Designing a minibinder against an Acidobacteriota glycosyl hydrolase

The target was a glycosyl hydrolase from Acidobacteriota, or possibly one domain of it: MHKIARHDGVPGRLYMQNHGGWADWTGPGGPRPDIGVLRSDDYGHSWRSIAKGLPSDFGFPIVVHPHDADTVYVMPLEPATRSCPGGAPAVWRSENGGESWSRLARGLPKKQSYFTVLRDAMDVDRLKAPALYFGTTTGQLWIGREGGEQWDCLFDSLPPIHNVKVAVV

The starting design was a minibinder of 86 residues: SNRIYRLLLVLGEVQEDGEEAEDPDEEGSYFILYIIILNSPARVAAVGYINLREVKSEEELERRTERIASSLLAEVKAREAAESNN

Computed backbone of the complex, before any changes:
Amino acid sequence: MHKIARHDGVPGRLYMQNHGGWADWTGPGGPRPDIGVLRSDDYGHSWRSIAKGLPSDFGFPIVVHPHDADTVYVMPLEPATRSCPGGAPAVWRSENGGESWSRLARGLPKKQSYFTVLRDAMDVDRLKAPALYFGTTTGQLWIGREGGEQWDCLFDSLPPIHNVKVAVV
Amino acid sequence: SNRIYRLLLVLGEVQEDGEEAEDPDEEGSYFILYIIILNSPARVAAVGYINLREVKSEEELERRTERIASSLLAEVKAREAAESNN
Repeated sequence: MHKIARHDGVPGRLYMQNHGGWADWTGPGGPRPDIGVLRSDDYGHSWRSIAKGLPSDFGFPIVVHPHDADTVYVMPLEPATRSCPGGAPAVWRSENGGESWSRLARGLPKKQSYFTVLRDAMDVDRLKAPALYFGTTTGQLWIGREGGEQWDCLFDSLPPIHNVKVAVV
Repeated sequence: SNRIYRLLLVLGEVQEDGEEAEDPDEEGSYFILYIIILNSPARVAAVGYINLREVKSEEELERRTERIASSLLAEVKAREAAESNN
């Protein structure tokens, strides 16, 4: 019920998208403190929310930039429908360890796209100028060039995508 | 570099004909594993399959996925290397 991302060069720094169970979202007092978009600086012994500025702290994938432990990407979803908020998908990027977030949506649909991106369906390559990749439950495969600054659809009619992994050879 | 190949392993779920199944979980879903080469244009280089009816746990699914993906990736790498030398 969670995804952890880490950078090899800063092993004590972890990022987590913990969407919890249904009870964790609907229980008294709202979501638990360890639910949402989280960061640890002590090998997972303690966690704090870094979701301020996001449209939702619910979602599935999280990835960290291969060359910068302070750059992290998430894809917020509507909790009730598990789909893109307002039908307008976006990847959100922090470049300061989760202290603030920018919306990356250039080239993505601006409306009428209510897909889900699953926990293992987003990845980032290790090239000098990395690209991001995500697959959707409606069968689209997207590439986000220049760290997600520009999105292009590579395939639009694959089966529902559960997993995307990039290798550079 | 334009000469570097980016390969994606993409797992899609396909459900077989469910008209005769009484239990949706038993309709014989399977994963299709695509190895995609990211050149211009992107293309499917290899395809593999996992019949989900034959998988008894999440751990077994992960192991089978990794084994099949590794095999497909090795085949693609060998093919691309051979074609580059010709």

The site centred on the target's terminal strand, His162 to Val169, and the loop leading into it. Alongside lay a largely hydrophobic surface that included Tyr133, Leu141, Leu154 and Phe155, with charged Asp125 and Arg145 nearby. The binder's first strand paired with the terminal strand through backbone hydrogen bonds, while its second strand and the following loop covered the neighbouring surface.

All structures and binding effects described here were predicted by a model, and none was measured in an experiment. Each variant was built from and compared with the template, meaning the best design so far.

The first variant combined p.Leu9Val, p.Leu38Glu and p.Glu62Ala. Binder Leu9 had made a backbone hydrogen bond with target Lys165, Leu38 had rested against target Tyr133, and Glu62, in the binder's helix, had no lasting contact. The variant was more likely to bind, by the model, and became the template. Val9 kept the backbone bond, while neither Glu38 nor Ala62 engaged the target steadily. The binder shifted, bringing its Val10 against target Val164. Valine suits strands and alanine suits helices, so the fold may have benefited, but no swap could be credited alone.

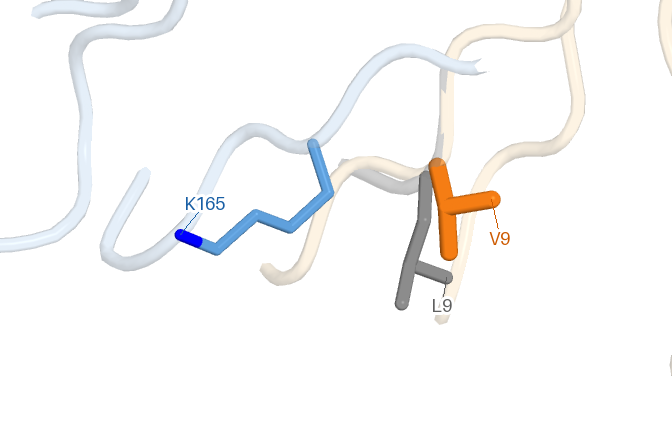
The p.Leu9Val swap beside target Lys165, with the old side chain in gray, the new one in orange and target residues in blue. Dashes in these pictures mark polar contacts in a single prediction; some don't hold up in repeat predictions, and the text doesn't count them.

Next came p.Arg6Gly, p.Leu8Gln and p.Glu13Leu, all in the first strand. Binder Arg6 had formed a salt bridge with target Asp125, touched Leu127 and hydrogen-bonded to Tyr133. Leu8 had lain against target Tyr133 and Val166, and Glu13 had met target His162 and bonded to the Pro160 backbone. Together the swaps were expected to reduce affinity sharply. Leu13 had no stable contact, and Gly6 and Gln8 took over the backbone bonds to target Ala167 and Lys165, previously made by positions 7 and 9. The strand had apparently slipped by one residue, perhaps because the side chains that located it were gone.

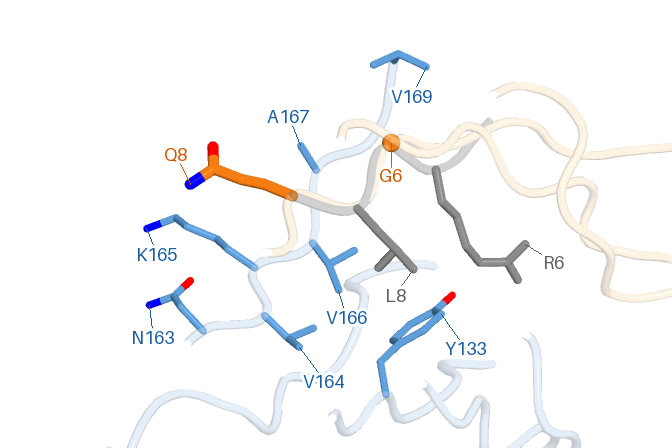
The p.Arg6Gly and p.Leu8Gln swaps with target Tyr133 and terminal-strand residues including Lys165, Val166 and Ala167.

The swap p.Ala42Gly changed a binder loop residue whose backbone had hydrogen-bonded to target Arg145. By the model, this variant was far less likely to bind. Gly42 kept the bond and binder Pro41 added another to Arg145, although binder Val44 left target Leu154 and binder Leu11 left target His162. Glycine may have loosened this version of the loop, but the contacts did not explain so large a drop.

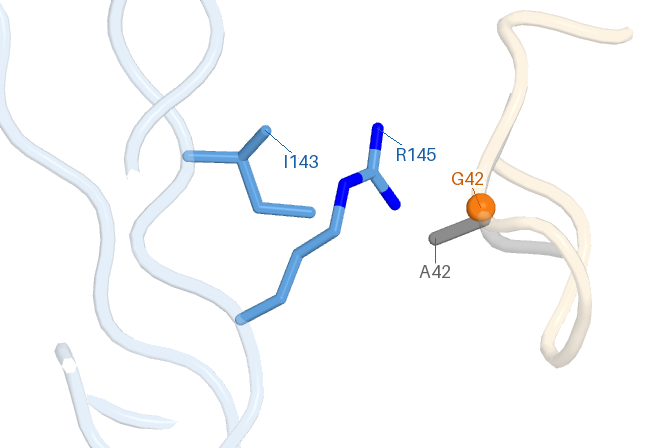
The p.Ala42Gly swap near target Ile143 and Arg145.

In the second strand, p.Ile35Phe replaced a residue that had leaned on target Phe155. A large reduction in affinity was expected. Phe35 actually reached more of the target, touching Leu141 and Leu158 as well as Phe155. The ring may have crowded the space between the chains, and extra contacts evidently did not guarantee a better prediction.

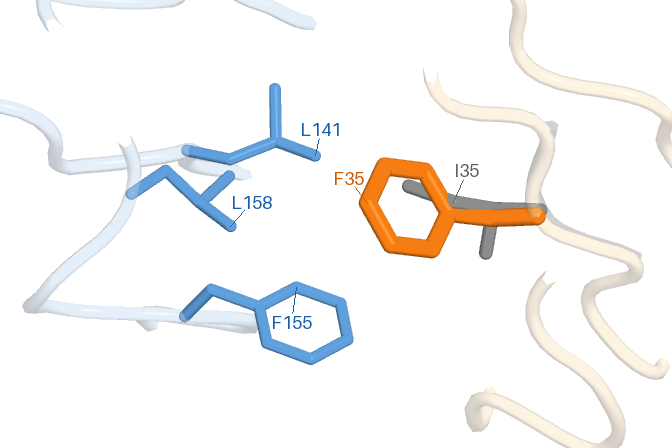
The p.Ile35Phe swap among target Leu141, Phe155 and Leu158.

Another variant carried p.Val10Arg, p.Ile35Arg and p.Ala42Val. Binder Val10 had nestled among target Leu141, Ile161 and Val164, while Ile35 had touched target Phe155 and Ala42 had bonded to target Arg145. The model judged binding much less likely and could not place the binder reliably. Long, charged arginines were a plausible cause, since burying charge against hydrophobic residues is costly, though the loop swap may have contributed.

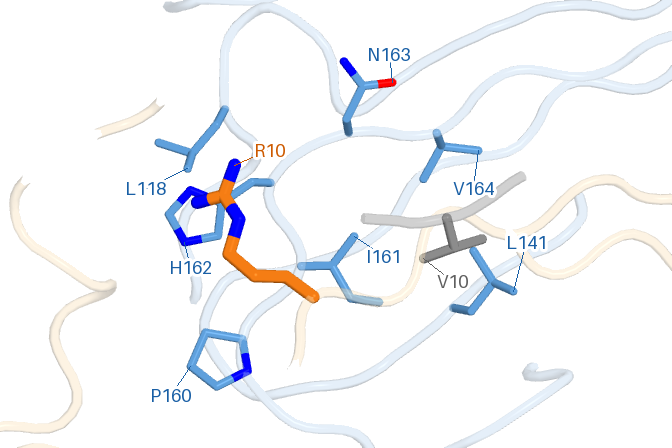
The p.Val10Arg swap, laid onto the template's pose, near target Leu141, Ile161 and Val164.

The pair p.Gly12Ala and p.Glu38Leu followed. Binder Gly12 had only grazed target Pro160, Ile161 and His162, and Glu38 had no lasting partner. These swaps were expected to enhance affinity, and both were carried into the template. Ala12 settled against target Pro159, and the restored Leu38 again met target Tyr133. A methyl group could have filled a small gap and steadied the strand, while leucine probably suited the aromatic surface better than glutamate. Their shares of the gain could not be separated.

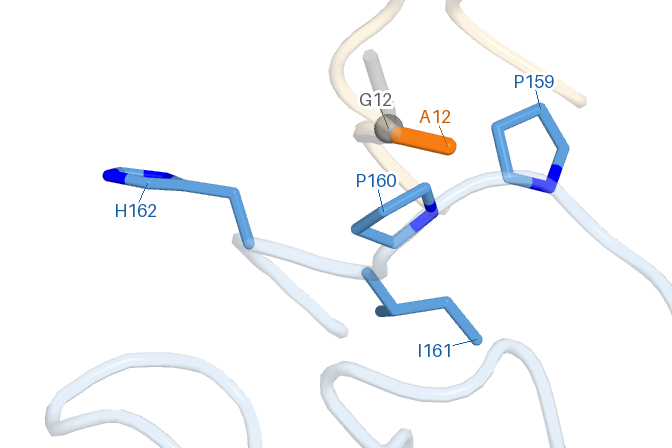
The p.Gly12Ala swap beside target Pro159, Pro160, Ile161 and His162.

Then p.Ala12Ile, p.Glu13Val and p.Ile36Met were made together. Binder Ala12 had touched target Pro159, Glu13 had bonded to the target's Pro160 backbone, and Ile36 had rested on target Phe155. Binding became far less likely, by the model. Met36 touched target Phe155 and Leu158. Ile12 now lay on target Leu141 and Ile161, and Val13 bonded to target His162 and Asn163, roles that had belonged to positions 10 and 11. This suggested a slide of two residues, possibly because isoleucine fitted that hydrophobic patch better than the spot alanine had occupied.

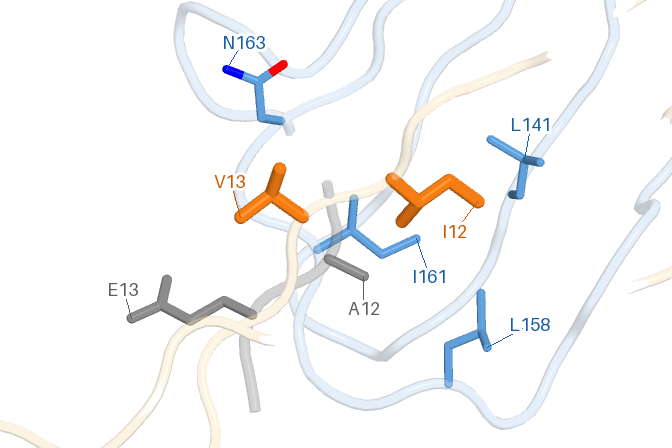
The p.Ala12Ile and p.Glu13Val swaps, with the old binder laid onto the new pose, near target Leu141, Leu158, Ile161 and Asn163.

With p.Tyr5His, the change fell on a binder residue that had both paired with the backbone of target Val169 and lain against it. The swap was expected to reduce affinity. His5 preserved the backbone bond but lost the packing, and contacts also rearranged farther along the interface. The smaller, more polar ring probably covered the valine less well.

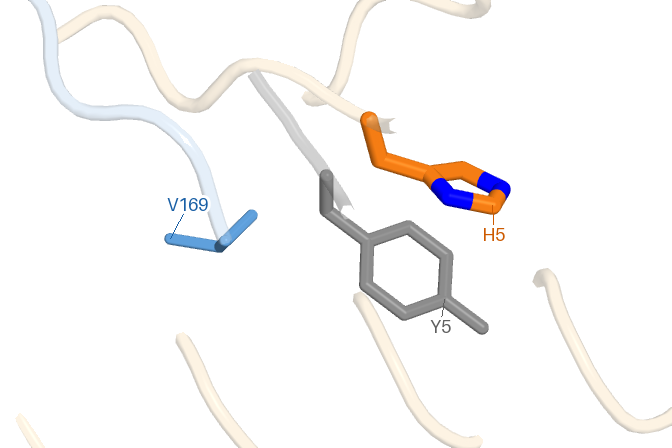
The p.Tyr5His swap beside target Val169.

The swap p.Pro41Glu altered a binder loop residue with no consistent target contact. The model rated this variant more likely to bind, so it became the template. Glu41 hydrogen-bonded to target Arg145 through the backbone, and elsewhere binder Glu13 gained a hydrogen bond to target His162. Removing proline's rigid ring may have let the loop settle. A negative charge near Arg145 might also have helped, although no salt bridge appeared.

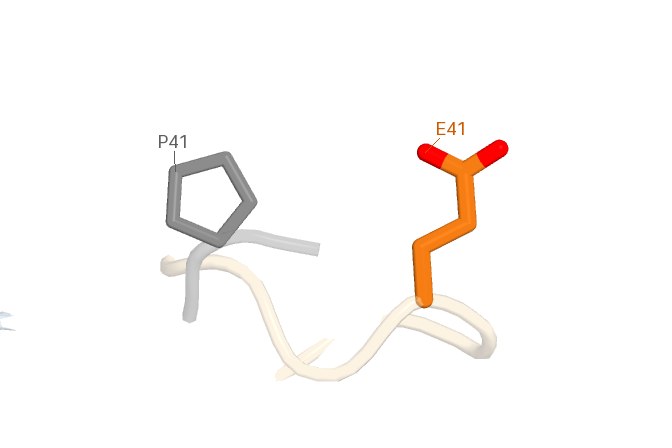
The p.Pro41Glu swap, with the old binder laid onto the new pose and no target residue close enough to be drawn.

Near the binder's N-terminus, p.Arg3Leu replaced a residue that had merely brushed target Val169. Expected affinity was essentially unchanged, and the template stayed as it was. Leu3 made equally little contact, suggesting that this position lay outside the working interface.

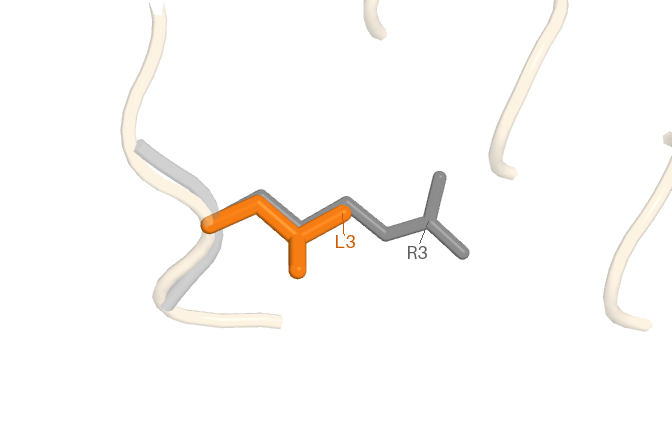
The p.Arg3Leu swap, with no target residue near enough to be shown.

A further variant joined p.Leu8Tyr, p.Ile36Gln and p.Glu41Asp. Binder Leu8 had sat against target Tyr133 and Val166, Ile36 against target Phe155, and Glu41 had held its backbone bond to target Arg145. The combination was expected to reduce affinity greatly, and no trustworthy arrangement of the complex emerged. Tyrosine added bulk and a hydroxyl, and glutamine an amide, where plain hydrocarbon had met the target. Either could have disturbed the packing, and the effect of Asp41 remained unknown.

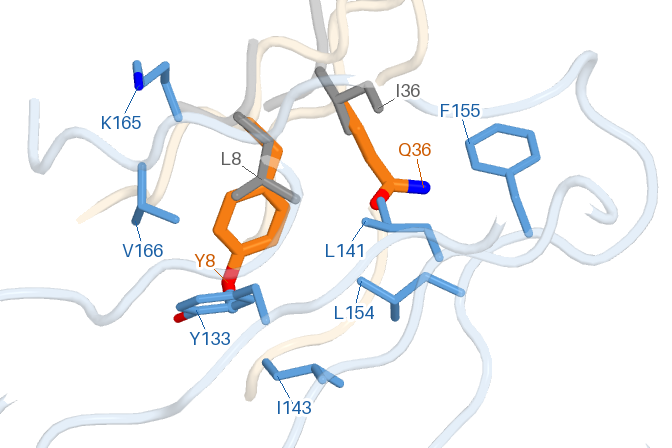
The p.Leu8Tyr and p.Ile36Gln swaps with target residues including Tyr133, Leu141, Phe155 and Val166.

The first strand then received p.Arg6Val, p.Leu7Trp and p.Ala12Phe. Binder Arg6 had bonded to target Asp125 and Tyr133, Leu7 had paired with target Ala167 and touched Val169, and Ala12 had met target Pro159 and Ile161. This design was much less likely to bind, by the model. Val6 touched target Tyr133 but could not form the salt bridge, and Phe12 kept only Pro159. Trp7 lay along target Lys165 to Ala167 and bonded to the Lys165 backbone. The pairing seemed to have moved again, perhaps to accommodate the large rings.

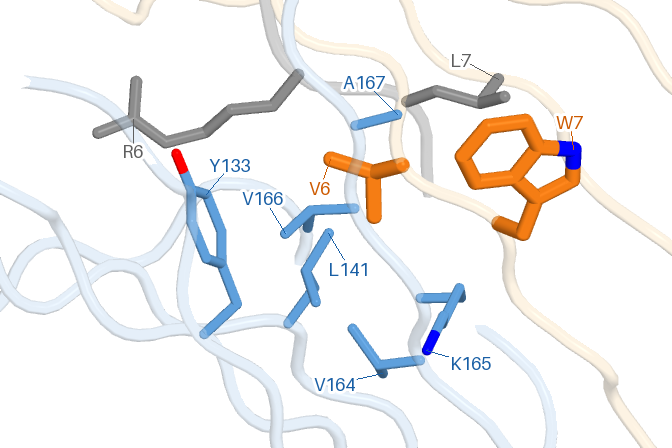
The p.Leu7Trp and p.Arg6Val swaps, with the old binder laid onto the new pose, near target Tyr133, Lys165, Val166 and Ala167.

The swap p.Ala42Gly was then made on the current template, where binder Ala42 still had its backbone bond to target Arg145. This time the variant was about as likely to bind as the template, by the model, and was not adopted. Gly42 again retained the bond. Since the earlier attempt, the binder had acquired Ala12, Leu38 and Glu41, which may have made it more tolerant of a flexible residue here. The contacts offered no clear explanation.

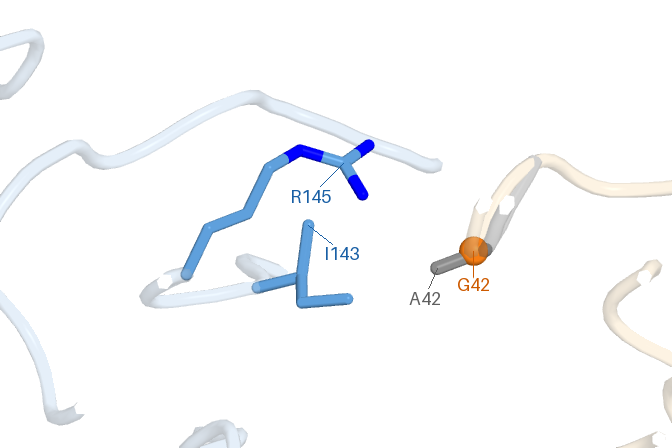
The p.Ala42Gly swap in the Glu41 template, near target Ile143 and Arg145.

Another set comprised p.Leu8Phe, p.Ala12Leu and p.Val44Ile. Binder Leu8 had touched target Tyr133 and Val166, Ala12 target Pro159 and Ile161, and Val44 target Leu154 and Phe155. A steep fall in affinity was expected. Ile44 kept the same partners, while Phe8 also reached target Leu141 and Leu154, and Leu12 reached target Leu158. However, binder Leu7, Val10 and Tyr34 lost contacts, so the larger side chains may have propped the surfaces apart.

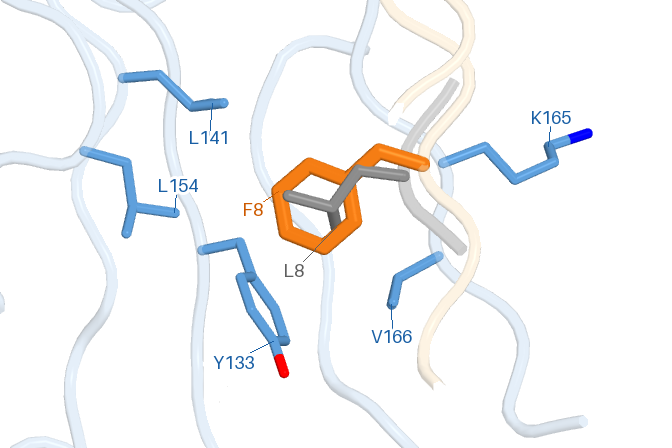
The p.Leu8Phe swap with target residues including Tyr133, Leu141, Leu154 and Val166.

The swaps p.Leu8Ser, p.Ala12Trp and p.Leu38Met were also combined. Binder Leu8 and Ala12 had the partners just described, and Leu38 had by now come to rest on target Leu154. The model made this variant far less likely to bind. Met38 stayed on Leu154, but Ser8 only skimmed target Val164 and Lys165, and Trp12 lay on target Pro160 instead. Serine probably left a hydrophobic space unfilled, while tryptophan may have been too large for alanine's place.

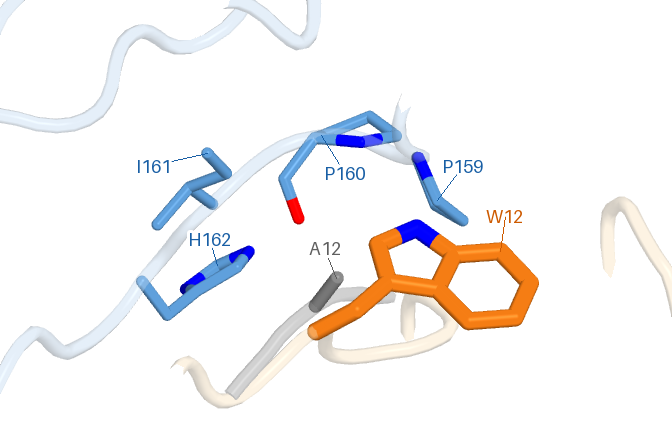
The p.Ala12Trp swap beside target Pro159, Pro160, Ile161 and His162.

The best design overall was the template that gained Glu41. It differed from the start by p.Leu9Val, p.Gly12Ala, p.Pro41Glu and p.Glu62Ala, had a confidently modelled interface, and was far more likely to bind, by the model.

Its sequence was: SNRIYRLLVVLAEVQEDGEEAEDPDEEGSYFILYIIILNSEARVAAVGYINLREVKSEEELARRTERIASSLLAEVKAREAAESNN

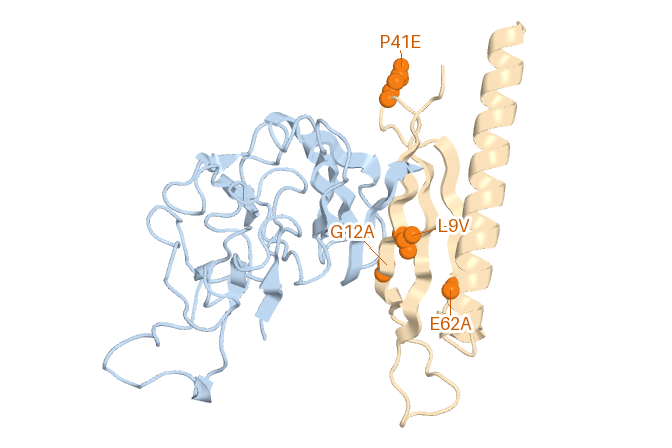
The whole final complex, with the target in pale blue, the binder in pale orange and side chains that differed from the start as orange spheres.

Overall, the predictions favored a binder strand, positions 5 to 13, paired in register along target Pro160 to Val169. Its preferred side chains were tyrosine at 5 and leucine at 7 against target Val169, arginine at 6 for target Asp125 and Tyr133, leucine at 8 against target Tyr133 and Val166, and valine at 10 among target Leu141, Ile161 and Val164. A small alanine at 12 suited target Pro159, with glutamate at 13 beside target His162. Beyond that strand, they favored aliphatic binder residues at 35, 36, 38 and 44 on or near target Leu154 and Phe155, and glutamate over proline at 41, where the loop backbone met target Arg145.

The model disfavored phenylalanine at binder position 35 and histidine at 5, and its response to glycine at 42 depended on the template. It also disfavored variants that lost Arg6, replaced Leu8, went larger than alanine at 12, or put polar or charged side chains at 10, 35 or 36, though that evidence came from combined swaps. In these predictions, side chains that fitted the available space and preserved the strand pairing did better than larger ones that touched more of the target.